# Editing an antibody Fv against an RCK N-terminal domain

The target is an RCK N-terminal domain-containing protein from Chloroflexota, possibly one domain of a longer chain: MIPNFCQYMKTLGLKLLTPTTCSWKLLRADWINERYTLYVIVVGCGTTGIKVAEWLMASGAEVTLIEKIAEKQRLADNLLGSVVVLGDGTMIDTQNTAGTERAALFISTLSSDEDNMLACQIAKHHFEVDRTIAMSGNPDNAKLLSLLGIDIVVDVTELITEKIQSLVAPMLVEDL

The starting binder is an antibody Fv: VH: EVQLVESGGGLVQPGGSLRLSCAASGFKISFGPQTWVRQAPGKGLEWVSVIFINGRTSYADSVKGRFTISRHNSKNTLFLQMNSLRAEDTAVYYCARQHNPRGLDVWGQGTTVTVSS VL: DIQMTQSPSSLSASVGDRVTITCRASQSIRKYLNWYQQKPGKAPKLLIFASSRLQTGAPSRFSGSGSGTDFTLTISSLQPEDFATYYCQQYYDFSEITFGQGTKLEIK

Structure prediction before any mutation:
Amino acid sequence: MIPNFCQYMKTLGLKLLTPTTCSWKLLRADWINERYTLYVIVVGCGTTGIKVAEWLMASGAEVTLIEKIAEKQRLADNLLGSVVVLGDGTMIDTQNTAGTERAALFISTLSSDEDNMLACQIAKHHFEVDRTIAMSGNPDNAKLLSLLGIDIVVDVTELITEKIQSLVAPMLVEDL
Amino acid sequence: EVQLVESGGGLVQPGGSLRLSCAASGFKISFGPQTWVRQAPGKGLEWVSVIFINGRTSYADSVKGRFTISRHNSKNTLFLQMNSLRAEDTAVYYCARQHNPRGLDVWGQGTTVTVSS
Amino acid sequence: DIQMTQSPSSLSASVGDRVTITCRASQSIRKYLNWYQQKPGKAPKLLIFASSRLQTGAPSRFSGSGSGTDFTLTISSLQPEDFATYYCQQYYDFSEITFGQGTKLEIK
């Protein structure tokens, strides 16, 4: 295990993972000697997927998106410069076309918790991607996804609720 | 429309220098790797250099130390500075967009560099 | 360094013929092989990526196959505009891409 992954990423000029989490698998020798840039796959070209992809690109990562709806794919390609693979991100063939086995990070931003789980499971176990991130809209599913081995589960409902609570709580106790 | 246009080619003597430019439109060069590929007269394609999104660069051994790839993101322009030119550097130079997984999906029309005395 | 070897180096064929061009990599490149078409005086044009995926705008008579080290480009019914030079290119090591030597397809 390499306990200083975030420091190593900073040494390479990669700031993408520094503020959140690190995986020691991203520091394997083949990463150090054979890759010049972080490759990330983002599933879903909704608003969240596009915003995550933009941030990743601005942070120095190369990004490919996967989108099954052709209209969404065309819109994202117009915004980001033709980086979307049209296909179902829960299908092995689509992930193969996107080069998932070369990805260091796989992020699924679909609205279906089941689809996010399936996409990340294929990426992790078939393509051996070092780190998977799945969004989950239902807090009950977020625990299940974590138990099923998804490396990072983003509980969207909990995050939104916590933010609203932090903004509203002072208003409830604030004097005149 | 996605487009790349090279310029700056010409005749130069051995040991000379030349700077090629590649102007991009319809996409941002800062959002993907950008590549130079050359083709000597009557020969096949030879990769020259790439610049990645994070600014890292890679060069073919035949040009390392003599050529420098760079970009100016606000002008949406890629450059190749070629120093210590040799006769074997005579070629048509193409810029191309590099995309994972599609490879070199957009090419310019090329600019000709001739190195002779 | 991944070396790409094309066969044949040149080929003569007639309009309507089925044409096959092969490409061999010096090591496994999985499906990360692209095919390009280049006409005289023109820039190369991407035809096929990921071994078998047809690029937008490429004619459906072009198809690709293969995985690992052995790859094939097939033109099902040769058209007059298909007389060109074809290059394979590995995109497995995308920090140092390499091309085959080219296959010149000429009219018989």

Heavy- and light-chain residues carry the prefixes H: and L:, and target residues carry none. Numbering runs sequentially along each chain. All structures and effects on binding here come from computation, and none is measured.

At the site, CDR-H3 lies across the strand residues Y39, E62 and T64 and reaches the loop around G81. CDR-H1 meets helical M57, while CDR-H2 meets the loop residues Y36, T37 and G60. The light chain mainly faces the helical surface bearing N96, T97, E101 and R102. Each variant is built on the best design so far and compared with it.

## CDR-H3, CDR-H2 and the target's loops

If H:R102L is introduced, the predicted verdict for binding is severe impairment. This CDR-H3 arginine hydrogen-bonds to the backbone of V84, and with leucine there is no reliable placement of the Fv. Leucine's side chain cannot make that bond and apparently offers nothing in exchange. The starting design stays.

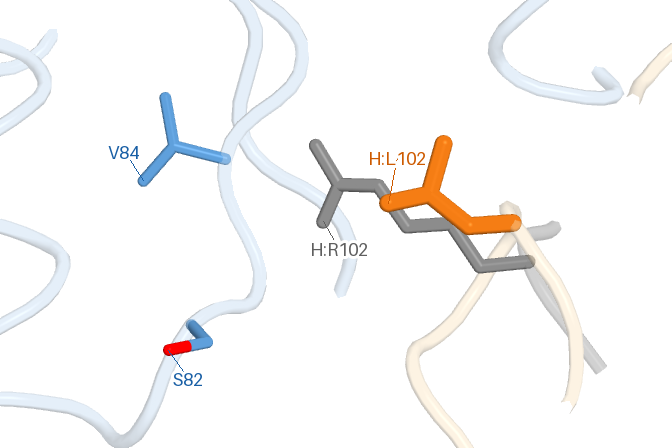
H:R102L near S82 and V84, with the old side chain gray, the new one orange and target residues blue. Dashes in these pictures mark polar contacts in a single prediction; the description keeps to bonds found in a majority of the models.

The modelled effect of H:S58M with H:R97T on binding is strongly negative. H:S58 in CDR-H2 has no lasting contact, whereas H:R97, at the base of CDR-H3, hydrogen-bonds to the backbone of G81. The variant has no well-defined pose. Threonine is probably too short to reach that loop, but the paired edits cannot be separated, and both are dropped.

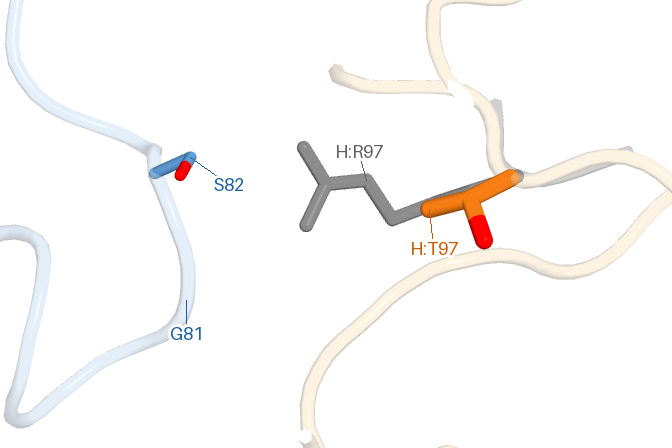
H:R97T overlaid on the earlier pose, beside G81 and S82.

Modeling suggests that, upon H:N54D, the binder loses much of its affinity. The CDR-H2 asparagine only grazes L14, Y36 and T37, yet the aspartate variant cannot be placed with confidence. The edit adds negative charge at almost constant size, and these faint contacts do not explain the loss. It is not kept here.

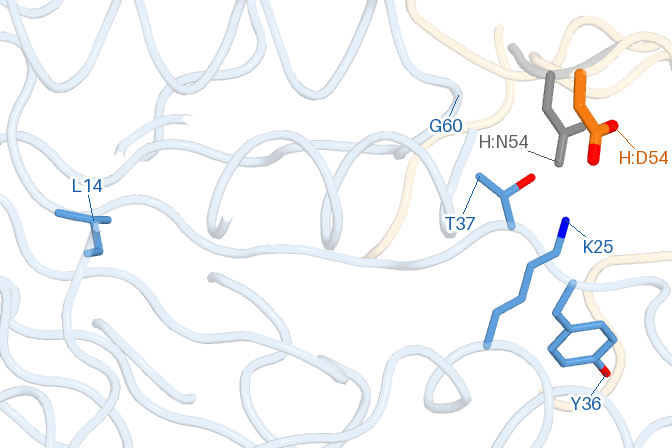
H:N54D with L14, Y36 and T37.

## CDR-H1 and the surface around M57

The variant combining H:F31S and H:R97Y shows far poorer predicted binding. It removes both the phenyl ring resting on M57 and the arginine bonded to the G81 backbone, and its position on the target becomes uncertain. Either loss could be responsible, so the starting design remains.

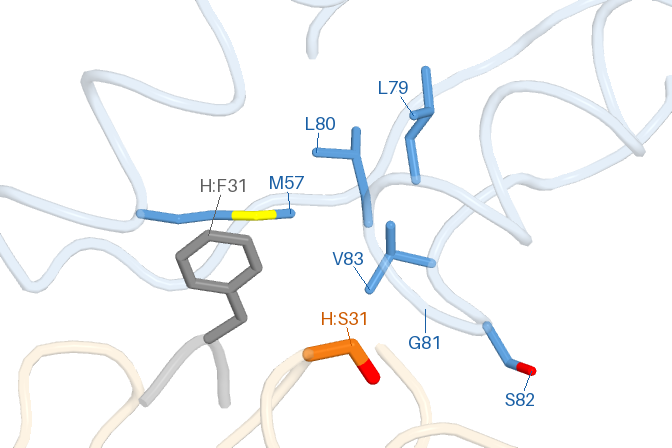
H:F31S with M57, L80 and G81.

The binder bearing H:F31W is predicted to engage the target more tightly than the best design so far. Phenylalanine covers M57, while tryptophan covers M57 and extends to L80. The larger ring plausibly buries more of this hydrophobic patch, even though H:N100 loses its hydrogen bond to R102. H:F31W is carried forward.

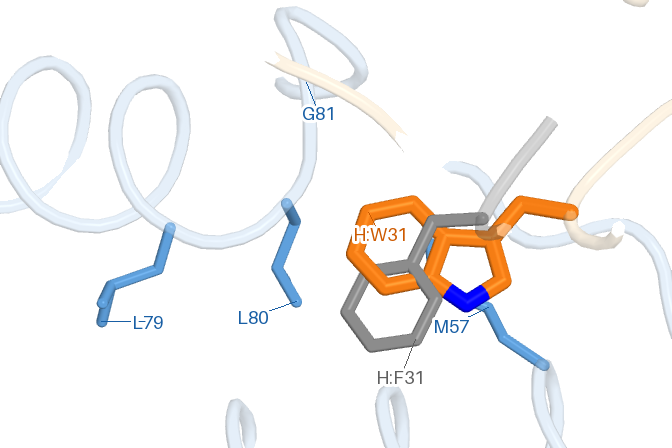
H:F31W with M57, L79, L80 and G81.

## Around Y36 and Y39

Following H:N100W and L:S95R, the binder is expected to bind much more weakly. H:N100 sits against Y39 and makes backbone hydrogen bonds with Y39, E62 and T64. In CDR-L3, L:S95 nestles against Y36 and hydrogen-bonds to it. Both replacements are much bulkier, and no dependable pose emerges. Crowding at either position is possible, and neither edit is kept.

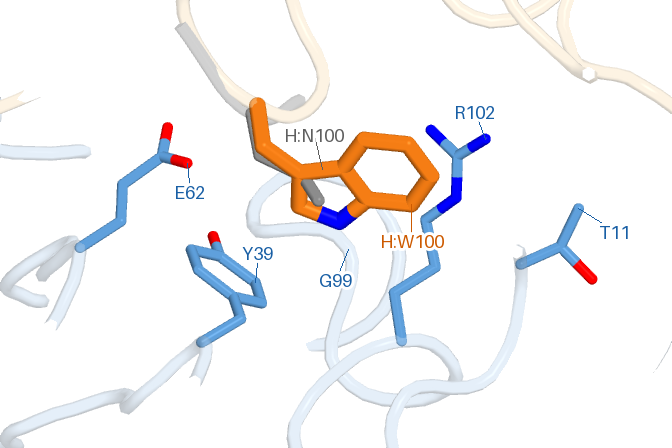
H:N100W overlaid on the earlier pose, among Y39, E62 and R102.

If L:S95F is introduced, predicted binding is greatly impaired. The serine's contact and hydrogen bond with Y36 give way to a glancing touch on R35. The pose shifts, and H:F52 also leaves Y36. This position seems to suit a small side chain, and serine stays.

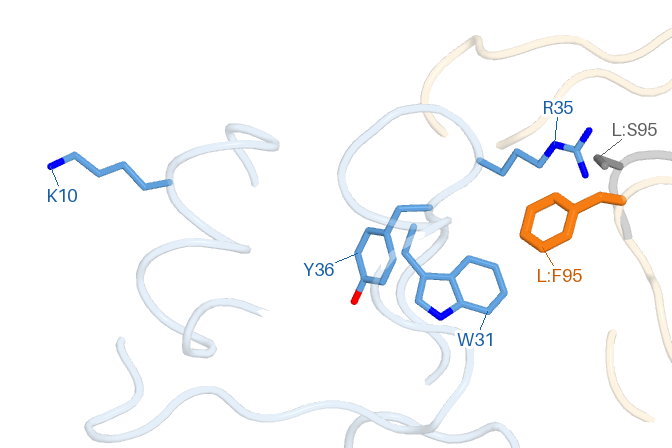
L:S95F near R35 and Y36.

The computed effect of H:N54D together with H:P101A is strongly positive. H:N54 trades a hydrogen bond to the E34 backbone for aspartate packing against T37, while H:A101 keeps the proline's contact with A98. Nearby, H:H99 now meets T64, and H:N100 gains packing and a further hydrogen bond with E62. L:F94 loses contact with R102, and L:S95 loses its bond to Y36.

Removing proline may let CDR-H3 settle onto the strands. However, H:P101A is not tested alone, and H:N54D fared badly in a design that also lacked H:W31, so the credit belongs to the pair in this setting. Both edits are carried forward.

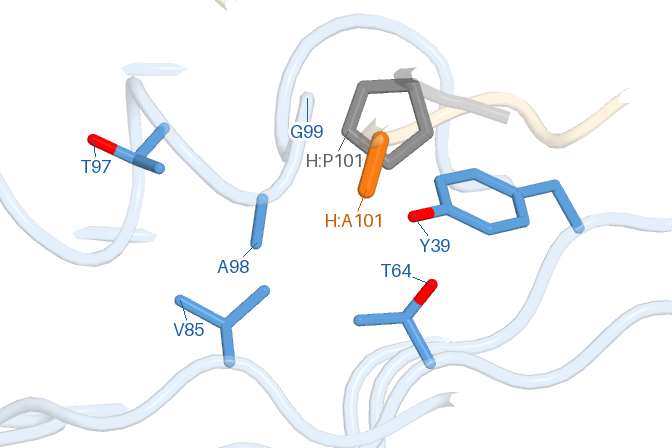
H:P101A with Y39, T64, T97 and A98.

## The CDR-H1 and CDR-H2 side of the interface

Modeling suggests that H:W31E costs the binder much of its affinity. Tryptophan's cover over M57 and L80 is removed, and the Fv finds no convincing pose. A charged carboxylate is likely a poor partner for these nonpolar side chains, consistent with the preference for tryptophan over phenylalanine. H:W31 stays.

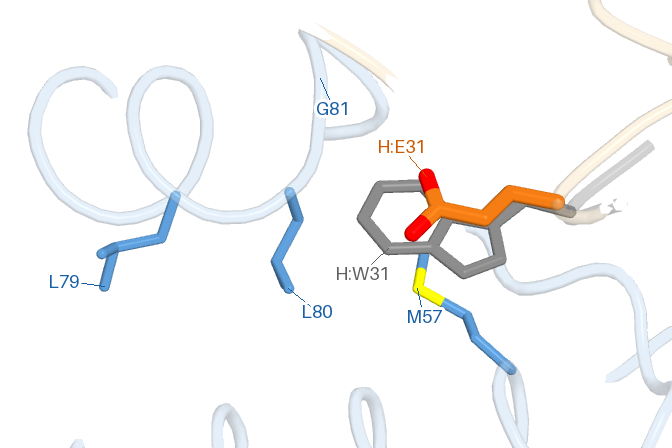
H:W31E overlaid on the earlier pose, beside M57 and L80.

The variant with H:I53L and L:F94Y shows essentially unchanged predicted binding. Isoleucine lies against T37, G60 and E62, whereas leucine meets G60 and A61. In CDR-L3, the ring moves from Y36 to T37, and the tyrosine hydrogen-bonds to E62. These conservative edits may each be neutral or may offset one another. Neither is adopted.

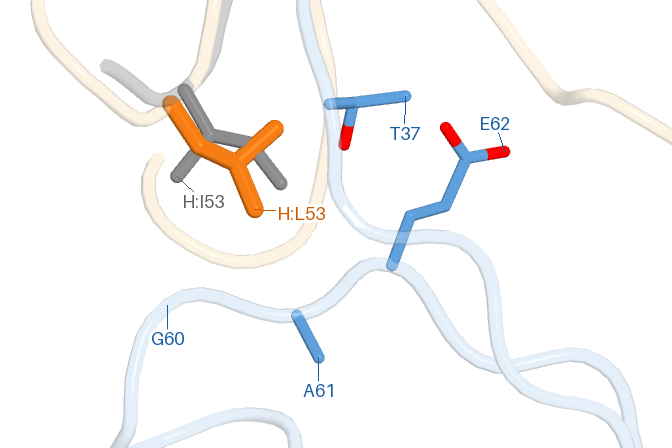
H:I53L with T37, G60, A61 and E62.

The binder bearing H:R56Y is predicted to hold the target about as tightly as the best design so far. The CDR-H2 arginine's hydrogen bond to the E34 backbone disappears, and tyrosine finds no consistent partner, although H:I53 gains contact with A61. The lost bond seems to contribute little. The edit is set aside.

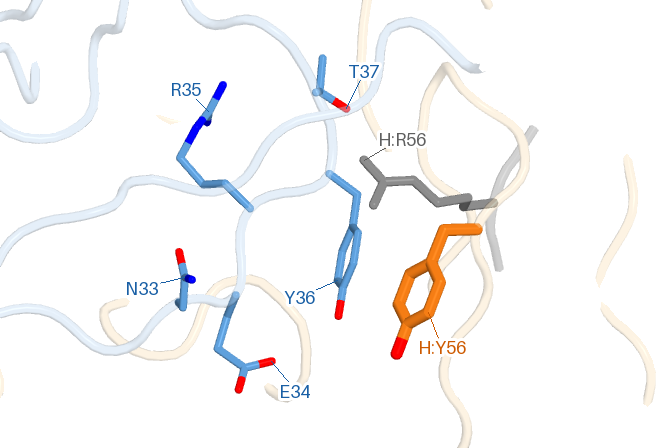
H:R56Y near E34, R35 and Y36.

Following H:G26R, modelled binding is about as strong as before. Glycine and arginine alike only brush G81 from this CDR-H1 position. The long charged side chain probably stays in solvent, and the edit is not kept.

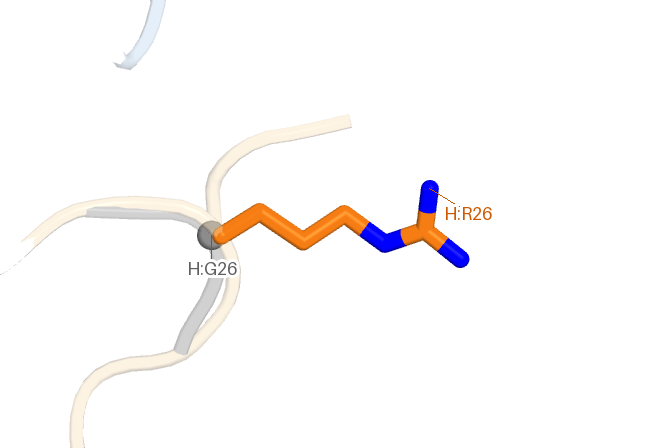
H:G26R, with no target residue near enough to be drawn.

If H:I53A is introduced, the predicted verdict is impairment. Isoleucine fits against T37, G60 and E62, but alanine scarcely reaches T37 and G60. Given that the leucine-containing variant holds level, this spot appears to need aliphatic bulk more than one exact shape. H:I53 is retained.

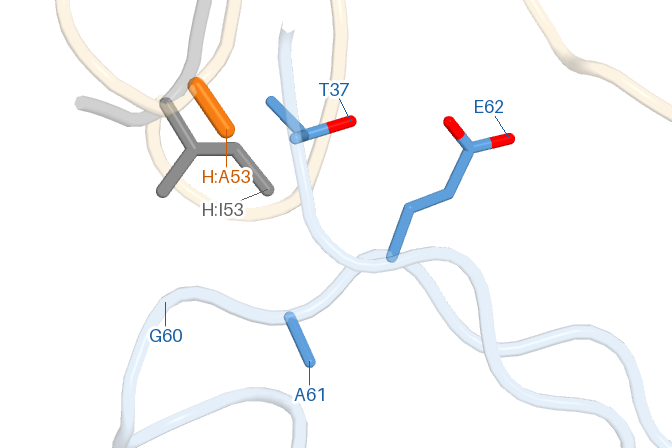
H:I53A with T37, G60 and E62.

## CDR-H3 and CDR-H2 across the site

The predicted effect of H:R102F on binding is roughly neutral. Arginine's hydrogen bonds to the S82 and V84 backbone are exchanged for phenylalanine packing against V83 and V85. Those bonds are therefore replaceable in this model. A broad ring may compensate where leucine did not, though leucine was tried in an earlier design. Arginine stays.

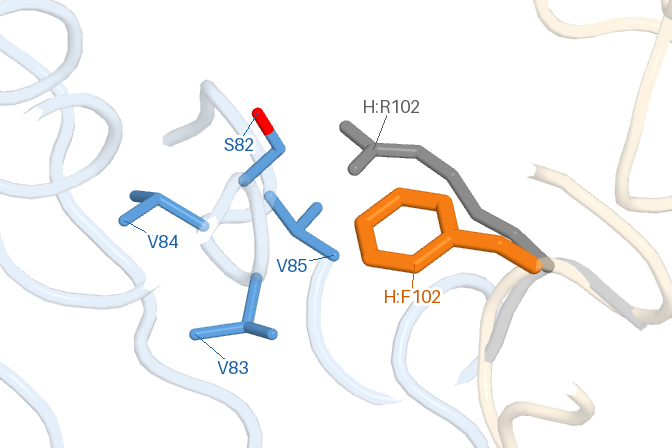
H:R102F with S82, V83, V84 and V85.

Modeling suggests that, upon H:R97Y alone, the binder loses a great deal of affinity. Arginine bonds to the backbone of G81 and S82. Tyrosine instead lies against E62 and hydrogen-bonds to E62 and R102, in a different pose altogether. H:R97 thus appears to fix the Fv's orientation, which fits both poor paired variants that replace it. The edit is discarded.

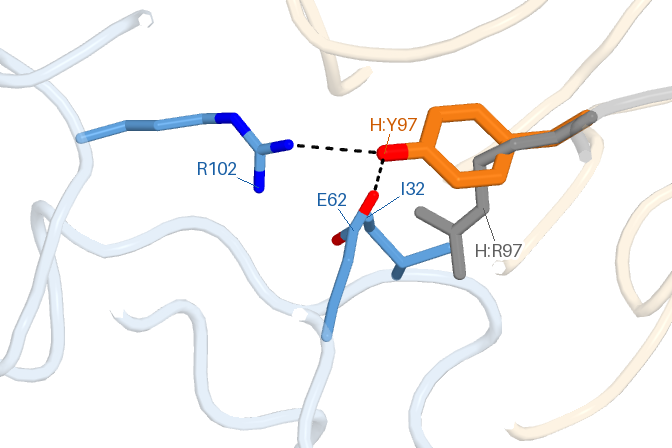
H:R97Y with I32, E62 and R102, the old binder overlaid on the new pose.

The H:R56T variant shows about the same computed binding. The bond to the E34 backbone is lost, and threonine rests against Y36. With tyrosine also tolerated, this position looks permissive. The best design so far is unchanged.

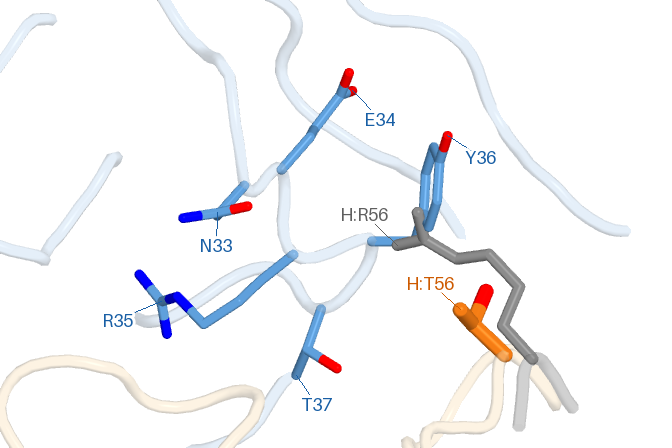
H:R56T near E34 and Y36.

The binder bearing H:N100T is predicted to engage the target more tightly than the best design so far. Threonine preserves asparagine's contact with Y39 and its hydrogen bonds to E62, and adds packing and a backbone hydrogen bond with R102. L:K31 gains hydrogen bonding to N96 and a salt bridge to E101, and L:F94 returns to R102. Meanwhile, the L:R30 salt bridge to E101 goes, as does packing of H:H99 on T64 and L:A50 on T97. A compact residue with both a hydroxyl and a methyl group seems to suit this partly polar, partly aromatic spot. The edit is kept.

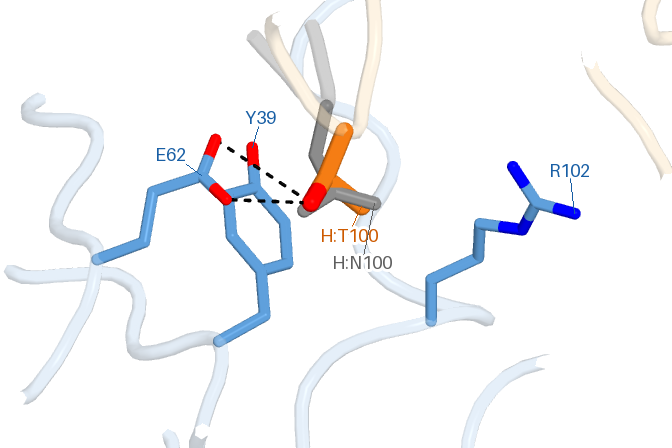
H:N100T among Y39, E62 and R102.

## The assembled interface

The best design overall carries H:F31W, H:N54D, H:N100T and H:P101A. It is predicted to bind far better than the starting Fv, with a confidently modelled interface.

Its sequence is: VH: EVQLVESGGGLVQPGGSLRLSCAASGFKISWGPQTWVRQAPGKGLEWVSVIFIDGRTSYADSVKGRFTISRHNSKNTLFLQMNSLRAEDTAVYYCARQHTARGLDVWGQGTTVTVSS VL: DIQMTQSPSSLSASVGDRVTITCRASQSIRKYLNWYQQKPGKAPKLLIFASSRLQTGAPSRFSGSGSGTDFTLTISSLQPEDFATYYCQQYYDFSEITFGQGTKLEIK

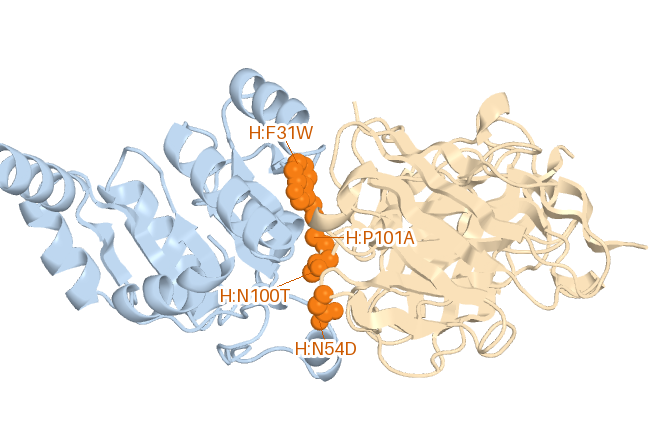
The whole final complex, with the target pale blue, the binder pale orange and side chains that differ from the start as orange spheres.

## What the target asks of a binder

The predictions favor a large aromatic at H:31 over M57 and L80, arginine at H:97 to bond with the G81–S82 backbone, and a compact polar residue, best of those tried threonine, at H:100 among Y39, E62 and R102. They also favor aliphatic bulk at H:53 near G60 and serine at L:95 beside Y36. Aspartate at H:54 and alanine at H:101 are supported only as a pair.

Arginine and phenylalanine both serve at H:102, while H:26 and H:56 tolerate the changes tried. In the final model, L:K31 and L:Y32 offer polar partners to E101, L:R53 pairs with D93, and the L:Y91 and L:Y92 backbone bonds to R102, though no edit tests these positions.

The predictions argue against negative charge at H:31, replacing H:R97, trimming H:53 to alanine and placing a bulky ring at L:95. They also disfavor H:R102L and H:N54D as lone edits to the starting design.